Client: This site on methylated-DNA--[protein]-cysteine S-methyltransferase mixes acidic and basic side chains with exposed hydrophobic ones. How does an antibody Fv satisfy them all?

The target is: MANEIVYGFAETPFGTIIVARTIDGICDLQFLGWNRMEVIHELASHWGVYTPTTQNDLMADTVKRVIFDEYDHPLKLDLQGTDFQKKVWSELLKVKKGETLSYQELAERIDQPKAVRAVASAVAENRIAMLVPCHRIIHKDGTTGEYHWGRELKKQLLEWEKKTVDNA

The starting design is: VH: EVQLVQSGAEVKKPGESLKISCKGSGYNFELNAIGWVRQMPGKGLEWMGIIYPYFNYIRYSPSFQGQVTISADKSITTAYLQWSSLKASDTAMYYCARVGKKIKADYWGQGTLVTVSS VL: DIVMTQTPLSSPVTLGQPASISCRSSQSFESDYVLPLISWLQQRPGQPPRLLIYDVSNRFSGVPDRFSGSGAGTDFTLKISRVEAEDVGVYYCMQDFNDLFTFGGGTKVEIK

Backbone model:
């Protein structure tokens, strides 16, 4: 039966990540902080309807390489959420490295210019760090704003992406 | 154009400290990693560890963790490999290699021969 | 964690004839979600290693087309279609996993 979840760990310059996939694609990617066991337990609880899987750190390392080393290796995403959330996250996929949008601009791009709060909530509820680039959405005044995995990490990611693009 | 130039050969006694260098040029040093490789006399290659200078992100192979220190100075585009107390078994050729974003171990230094004997 | 087993240990070859070097990984690279980060290095006598092949089959800049790489799963191969005198040296396979590199034991190519 194809109702399995595969997970694994990789080390990145920004910390350890946990990556999970279903048969349909990458469904979860989180930066682990000081409380890695809490993140692992939450991930297990969230995906608990799936059949237990083996750990696959080679898969996690590949995903890390696509993100941080820019390897050209297509990865499918399994975006699980409401129709509105998926609309927001699908639009996020179009925001390129080194670029940012405001929450208002994102709302306008999905033809929902008066739904800025709902858009911000959907952005914050993203489970797939980096591959769904919610870190690239900032406030209209240019301030970084909050990030599911921490404001300082978001700032560091944006600075790194800008430097990488400027030096490419 | 990419060059990795290592410091010269060293002859040391057991218990002495040592710091050898690898200077990178012709590329963005900060955004590319440097790995260190040991080759014992007549033997193959052994990965020691890697440093990514932008992040000051360092990973050691398990057998070298706690045995050496890897570091970098971005201002002079130089990576270092350091021992606090050399052993005779540290006698080897040491190479640095650039680990690029997409192509790994693409450029190599000329090597630094370290001889440790009483 | 990953062990790279390389065969043969020595490959004496007549000039102009082919050579084939095998590398077996203790871990399989069979998945749409796993990159086979397998490389081949050449070390000529008295010289540092140099990169020949990266990502299984891609020749690095300046490497002659007589060198080719292939493989999948656990088994990877470097071929030299026509060995030349300058090809004498030791060849290593190399695998990158989570910023830790593992080398094969090496294969000495020499002229008969």
């Amino acid at each position: 039966m194809a109702n399995e979840i595969v997970y694994g760990f990789a080390e990145t310059p920004f910390g350890t990540i946990i990556v999970a996939r279903t048969i349909d694609g990458i469904c979860d990617l989180q930066f682990l902080g000081w409380n890695r066991m809490e993140v692992i337990h939450e991930l297990a609880s969230h995906w608990g309807v799936y059949t237990p899987t083996t750990q696959n750190d080679l898969m996690a390392d590949t995903v890390k390489r696509v993100i941080f080393d820019e390897y050209d290796h297509p990865l499918k995403l399994d975006l699980q959420g409401t129709d509105f959330q998926k609309k927001v996250w699908s639009e996020l996929l179009k925001v390129k490295k080194g670029e940012t949008l405001s929450y208002q601009e994102l709302a306008e791009r999905i033809d929902q210019p008066k739904a800025v709060r709902a858009v911000a909530s959907a952005v914050a509820e993203n489970r797939i760090a980096m591959l769904v680039p919610c870190h690239r959405i900032i406030h209209k005044d240019g301030t970084t704003g909050e990030y599911h995995w921490g404001r300082e990490l978001k700032k560091q990611l944006l600075e790194w992406e800008k430097k990488t693009v400027d030096n490419a | 154009e990419v060059q990795l130039v290592q410091s010269g050969a060293e002859v040391k006694k057991p218990g002495e400290s040592l710091k050898i260098s690898c200077k990178g040029s012709g590329y963005n040093f900060e955004l590319n990693a440097i790995g260190w490789v040991r080759q014992m006399p007549g033997k193959g290659l052994e990965w020691m560890g890697i440093i990514y200078p932008y992040f000051n992100y360092i990973r050691y192979s398990p057998s070298f963790q706690g045995q050496v220190t890897i570091s970098a100075d971005k201002s002079i585009t130089t990576a270092y490999l350091q021992w606090s107390s050399l052993k005779a078994s540290d006698t080897a050729m040491y190479y640095c290699a650039r680990v690029g974003k997409k192509i790994k171990a693409d450029y190599w230094g000329q090597g630094t021969l370290v001889t440790v004997s009483s | 964690d990953i062990v790279m087993t390389q065969t043969p240990l020595s490959s004496p070859v007549t000039l102009g004839q082919p050579a084939s070097i095998s590398c077996r990984s203790s871990q399989s690279f069979e998945s749409d979600y796993v990159l086979p980060l397998i490389s081949w290095l050449q070390q000529r006598p008295g010289q540092p290693p140099r990169l020949l092949i990266y990502d299984v089959s891609n020749r690095f800049s300046g490497v002659p087309d007589r060198f080719s790489g292939s493989g999948a799963g656990t088994d990877f191969t470097l071929k030299i279609s026509r060995v030349e005198a300058e090809d004498v040296g030791v060849y290593y396979c190399m695998q990158d996993f989570n910023d830790l590199f593992t080398f094969g034991g090496g294969t000495k190519v020499e002229i008969k």

Consultant: It has to pair charges while covering nonpolar patches. Every structure and outcome here is a computed prediction, with no experiment behind it. Numbering runs sequentially along each chain.

Client: What does VL L37P do? That CDR-L1 leucine rests against target R65 and Y71.

Consultant: It is predicted to be very harmful, and no reliable binding arrangement emerges. Proline probably gives up the leucine's reach while constraining the backbone.

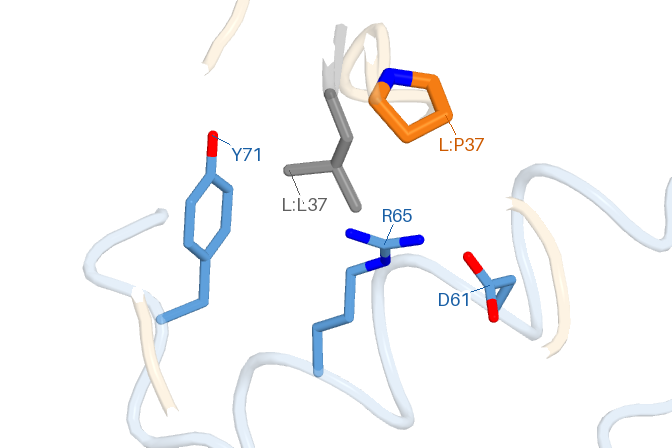
VL L37P beside target D61, R65 and Y71, with the old side chain gray, the new one orange and target residues blue. Each close-up shows one of several predicted models, with close polar atoms joined by dashes; the text counts only contacts that most of the models share.

Client: And VL F97R, in CDR-L3, where the ring lies across target D57, L58 and D61?

Consultant: This variant comes out far behind in the prediction, with its placement uncertain. Arginine might seem suited to the aspartates, but covering target L58 with something nonpolar may matter more.

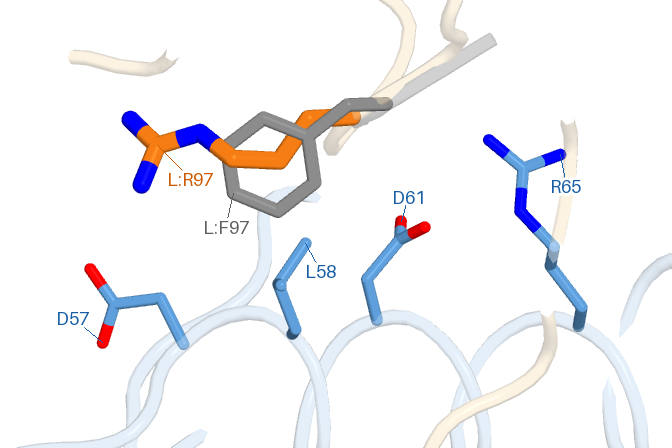
VL F97R with target D57, L58, D61 and R65.

Client: VH R59 in CDR-H2 leans on target E11. How does VH R59Q fare?

Consultant: It is expected to be a much weaker binder. Its contacts cannot be assigned, but the shorter, neutral glutamine plausibly loses both packing and attraction to the glutamate.

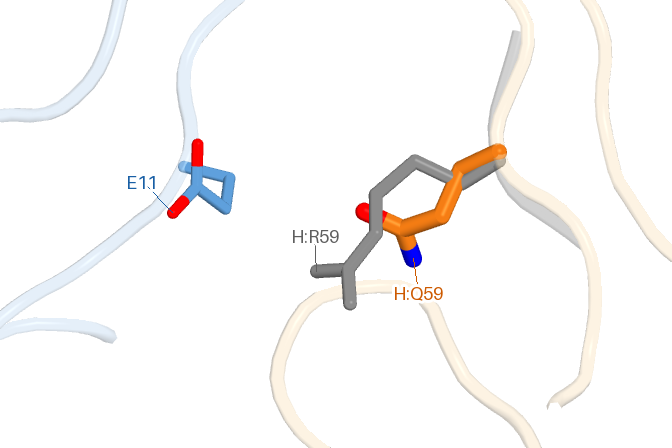
VH R59Q, overlaid on the earlier design's pose, near target E11.

Client: What about VH K102Y? This CDR-H3 lysine has a backbone hydrogen bond with target Y71.

Consultant: The substitution is computed to be strongly unfavorable, leaving no dependable model of the complex. A backbone bond need not depend on the side chain, so that contact doesn't explain the loss.

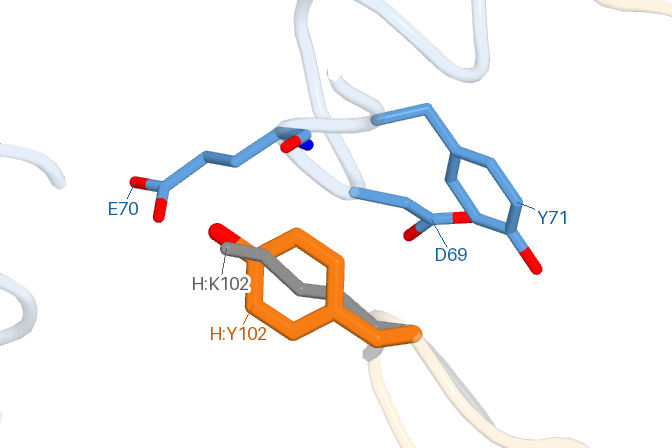
VH K102Y, overlaid on the earlier pose, with target D69, E70 and Y71.

Client: VH E30 in CDR-H1 forms a salt bridge with target K163. What happens with VH E30V?

Consultant: It is predicted to destabilize the complex greatly. The binding geometry is unresolved, but valine cannot pair with a charge, which is the likely cost.

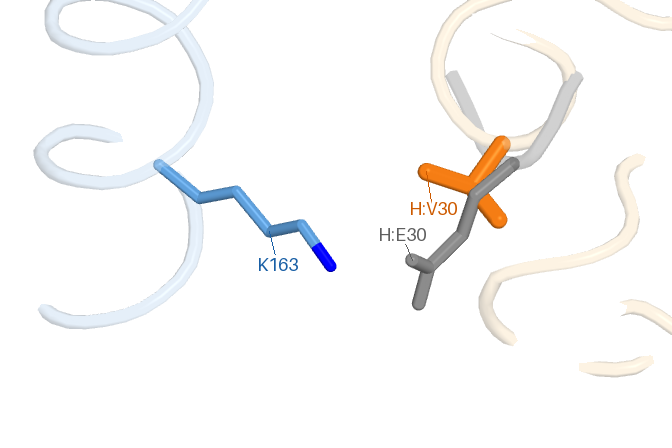
VH E30V, overlaid on the earlier pose, near target K163.

Client: Consider VL Y33E. The CDR-L1 tyrosine touches target R21, I26 and M59, and has a backbone hydrogen bond with target T62.

Consultant: That comes out behind in the prediction. Glutamate makes a salt bridge with target R21 and still touches M59, but loses I26 and T62. The new charge pair apparently cannot repay what the ring provides on this partly hydrophobic patch.

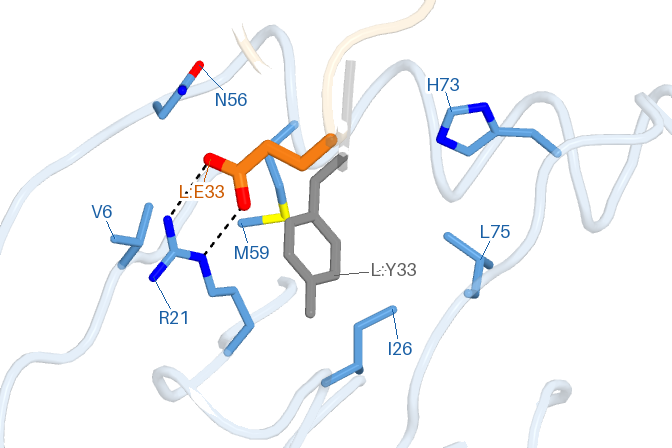
VL Y33E among target R21, I26, M59 and their neighbors.

Client: How about VH K101F, at the CDR-H3 lysine that pairs with target E70?

Consultant: A far weaker binder is expected, with no trustworthy pose. Phenylalanine cannot keep the salt bridge and presumably finds nothing to compensate.

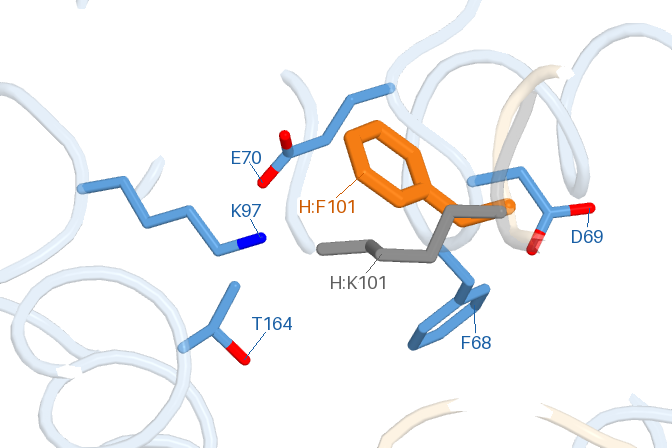
VH K101F, overlaid on the earlier pose, with target residues including F68, D69 and E70.

Client: Back at VH K102, with its backbone bond to target Y71, what does VH K102N give?

Consultant: It is predicted to be very harmful, and its contacts are uncertain. Since both a large ring and a small amide fare badly, the lysine's positive charge near target D69 and E70 may be what counts.

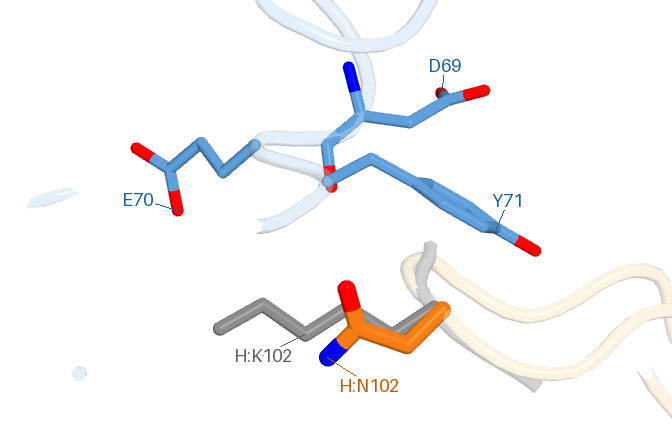
VH K102N with target D69, E70 and Y71.

Client: And VH E30L, replacing the glutamate paired with target K163?

Consultant: The prediction puts it far behind, without a settled binding mode. Leucine is longer than valine but just as uncharged, which suggests both suffer from the missing salt bridge.

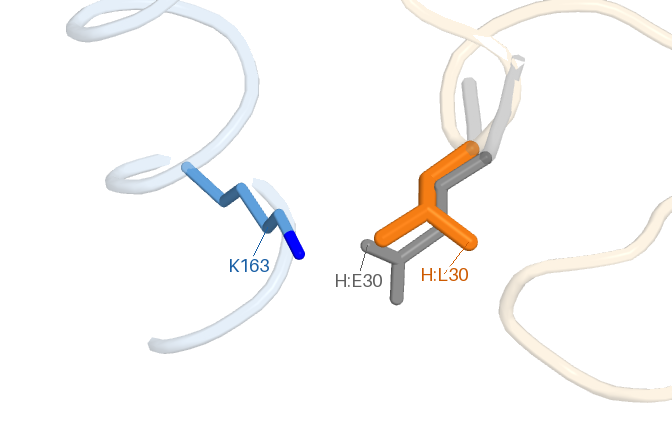
VH E30L, overlaid on the earlier pose, near target K163.

Client: VL N98 in CDR-L3 touches target E11 and hydrogen bonds with its backbone. It also bonds to target K64 and, through backbone, D61. What of VL N98Y?

Consultant: It is computed to be highly unfavorable, and the antibody cannot be placed with confidence. A bulky tyrosine probably cannot fit where the compact amide organizes these bonds.

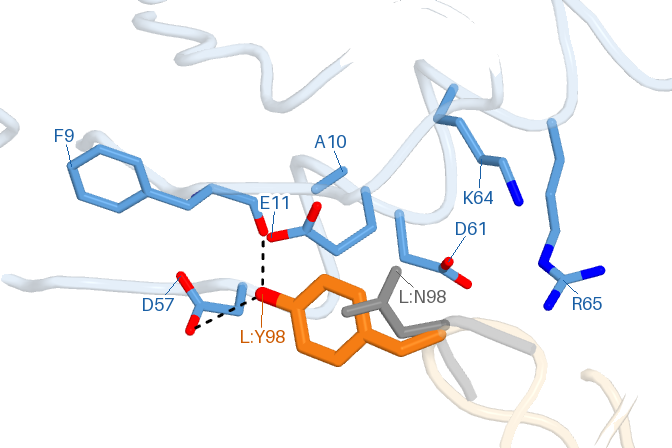
VL N98Y amid target residues including E11, D61, K64 and R65.

Client: What about VL L35D? This CDR-L1 leucine nestles against target T62, Y71 and H73, with a backbone hydrogen bond to T62.

Consultant: It is predicted to destabilize the complex severely. No reliable contacts emerge, but burying a carboxylate against those rings would likely cost its hydration for little return.

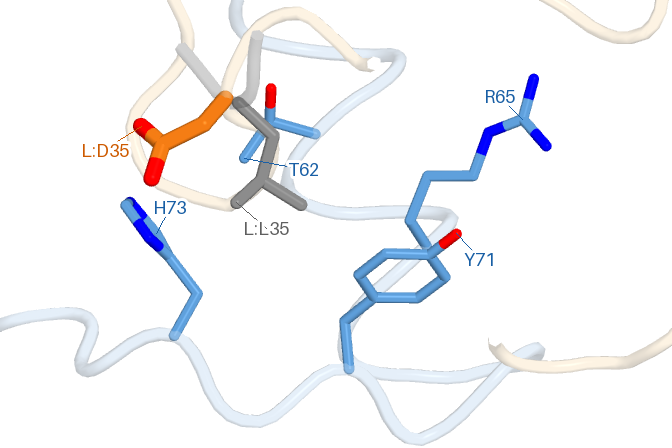
VL L35D, overlaid on the earlier pose, with target T62, R65, Y71 and H73.

Client: VH K104 in CDR-H3 pairs with target D69, touches Y71 and sits near the like charge of R65. How does VH K104R do?

Consultant: It is predicted to be helpful, and this variant replaces the start as the current lead. Arginine keeps the salt bridge and remains near target R65, but no longer touches Y71, while VL N98 loses its packing against target E11. The contacts don't explain the gain, though the broader guanidinium group may engage the aspartate better.

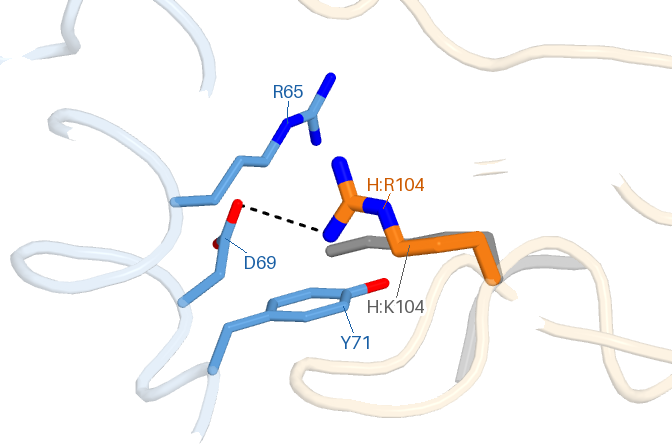
VH K104R with target R65, D69 and Y71.

Client: On that background, what does VL F29Y do? The CDR-L1 phenylalanine contacts target L58.

Consultant: It comes out ahead in the prediction and joins VH K104R in the current lead. Tyrosine keeps the same contact, while VL N98 regains its packing against target E11 and picks up a hydrogen bond to target K64 relative to the previous lead. The benefit may therefore be indirect, since the added hydroxyl has no evident partner.

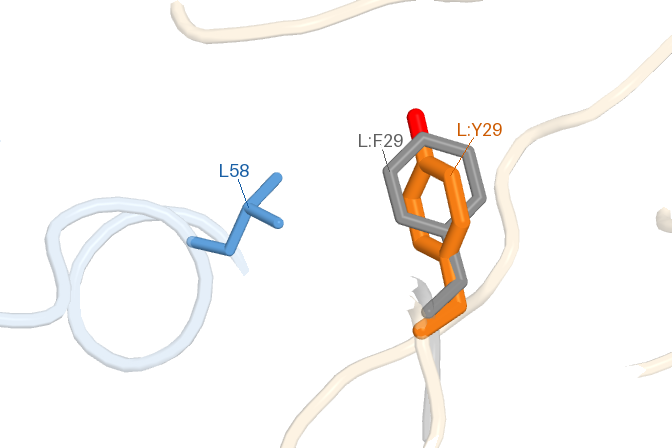
VL F29Y beside target L58.

Client: VH Y57 in CDR-H2 covers target T12 and P13. What happens with VH Y57H?

Consultant: It is expected to be a weaker binder than the current lead. Histidine touches only target P13. Elsewhere, VL N98 loses its bond to target K64, although VL D99 no longer sits close to the like charge of target D69. The smaller ring probably covers too little of this loop.

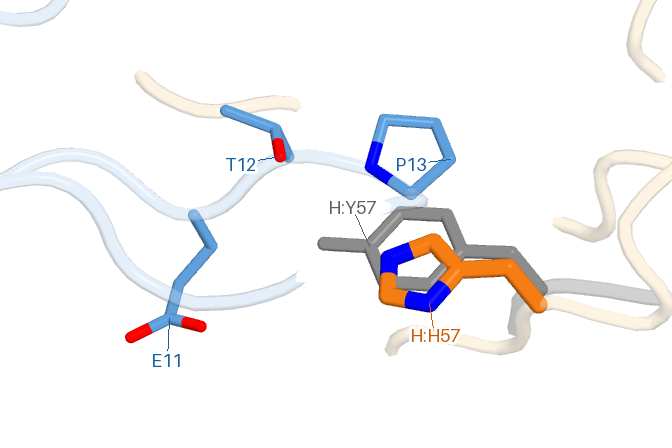
VH Y57H with target E11, T12 and P13.

Client: And VH Y57W, at that same tyrosine over target T12 and P13?

Consultant: It is predicted to stabilize the complex and is carried into the current lead. Tryptophan retains both contacts and extends to target E11. Together with histidine, this suggests that a larger ring surface suits the spot.

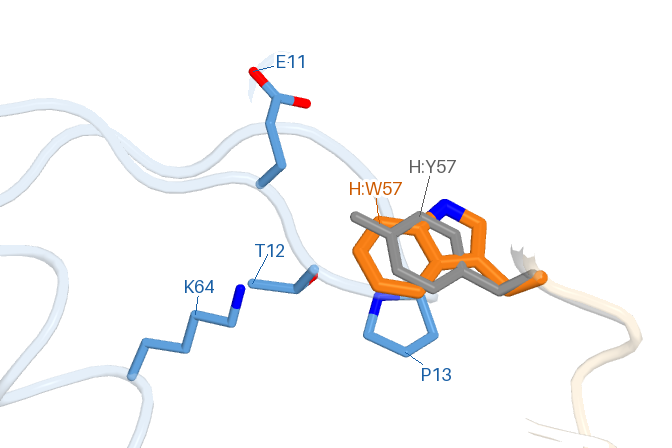
VH Y57W with target E11, T12, P13 and K64.

Client: What does VL F97M do to the ring's hold on target D57, L58 and D61?

Consultant: It is predicted to be harmless, faring about the same, so the current lead keeps phenylalanine. Methionine touches target L58 and D61 but not D57. Given the result with arginine, nonpolar character seems more important here than aromaticity.

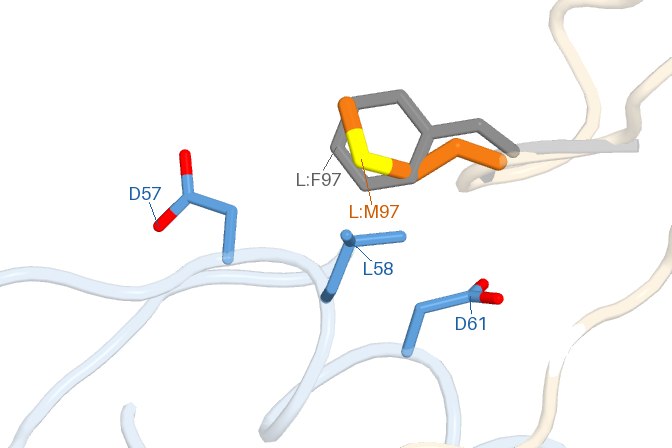
VL F97M with target D57, L58 and D61.

Client: Which design is best overall?

Consultant: The one combining VH K104R, VL F29Y and VH Y57W. It is expected to be a much stronger binder than the start, and its interface is modelled with confidence.

Its sequence is: VH: EVQLVQSGAEVKKPGESLKISCKGSGYNFELNAIGWVRQMPGKGLEWMGIIYPYFNWIRYSPSFQGQVTISADKSITTAYLQWSSLKASDTAMYYCARVGKKIRADYWGQGTLVTVSS VL: DIVMTQTPLSSPVTLGQPASISCRSSQSYESDYVLPLISWLQQRPGQPPRLLIYDVSNRFSGVPDRFSGSGAGTDFTLKISRVEAEDVGVYYCMQDFNDLFTFGGGTKVEIK

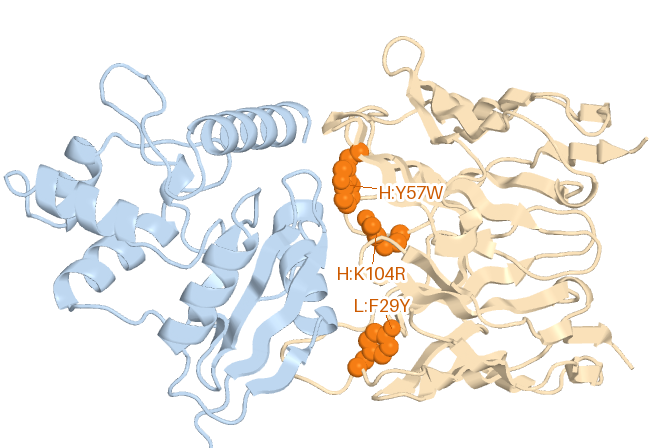
The whole final complex, with the target pale blue, the binder pale orange and side chains that differ from the start as orange spheres.

Client: So what does this target want from a binder?

Consultant: The predictions favor matched charges: an acid at VH 30 for target K163, lysine at VH 101 for target E70, and arginine at VH 104 for target D69. They also favor keeping VH R59 and VH K102, although the latter shows no direct contact in the final model. VL D96 pairs with target R65, and VL D99 with target K64 and R65, but no variant tests them.

For packing, they favor leucines at VL 35 and VL 37 around target Y71, tyrosine at VL 33 against target R21 and I26, phenylalanine or methionine at VL 97 over target L58, and tryptophan at VH 57 across target E11 to P13. Tyrosine is preferred at VL 29, though its contact with target L58 is absent from the final model. VL 98 appears to need a compact hydrogen-bonding side chain such as asparagine.

They argue against neutralizing paired charges, putting charges on the nonpolar patches, shrinking the ring at VH 57, crowding VL 98, or placing proline at VL 37.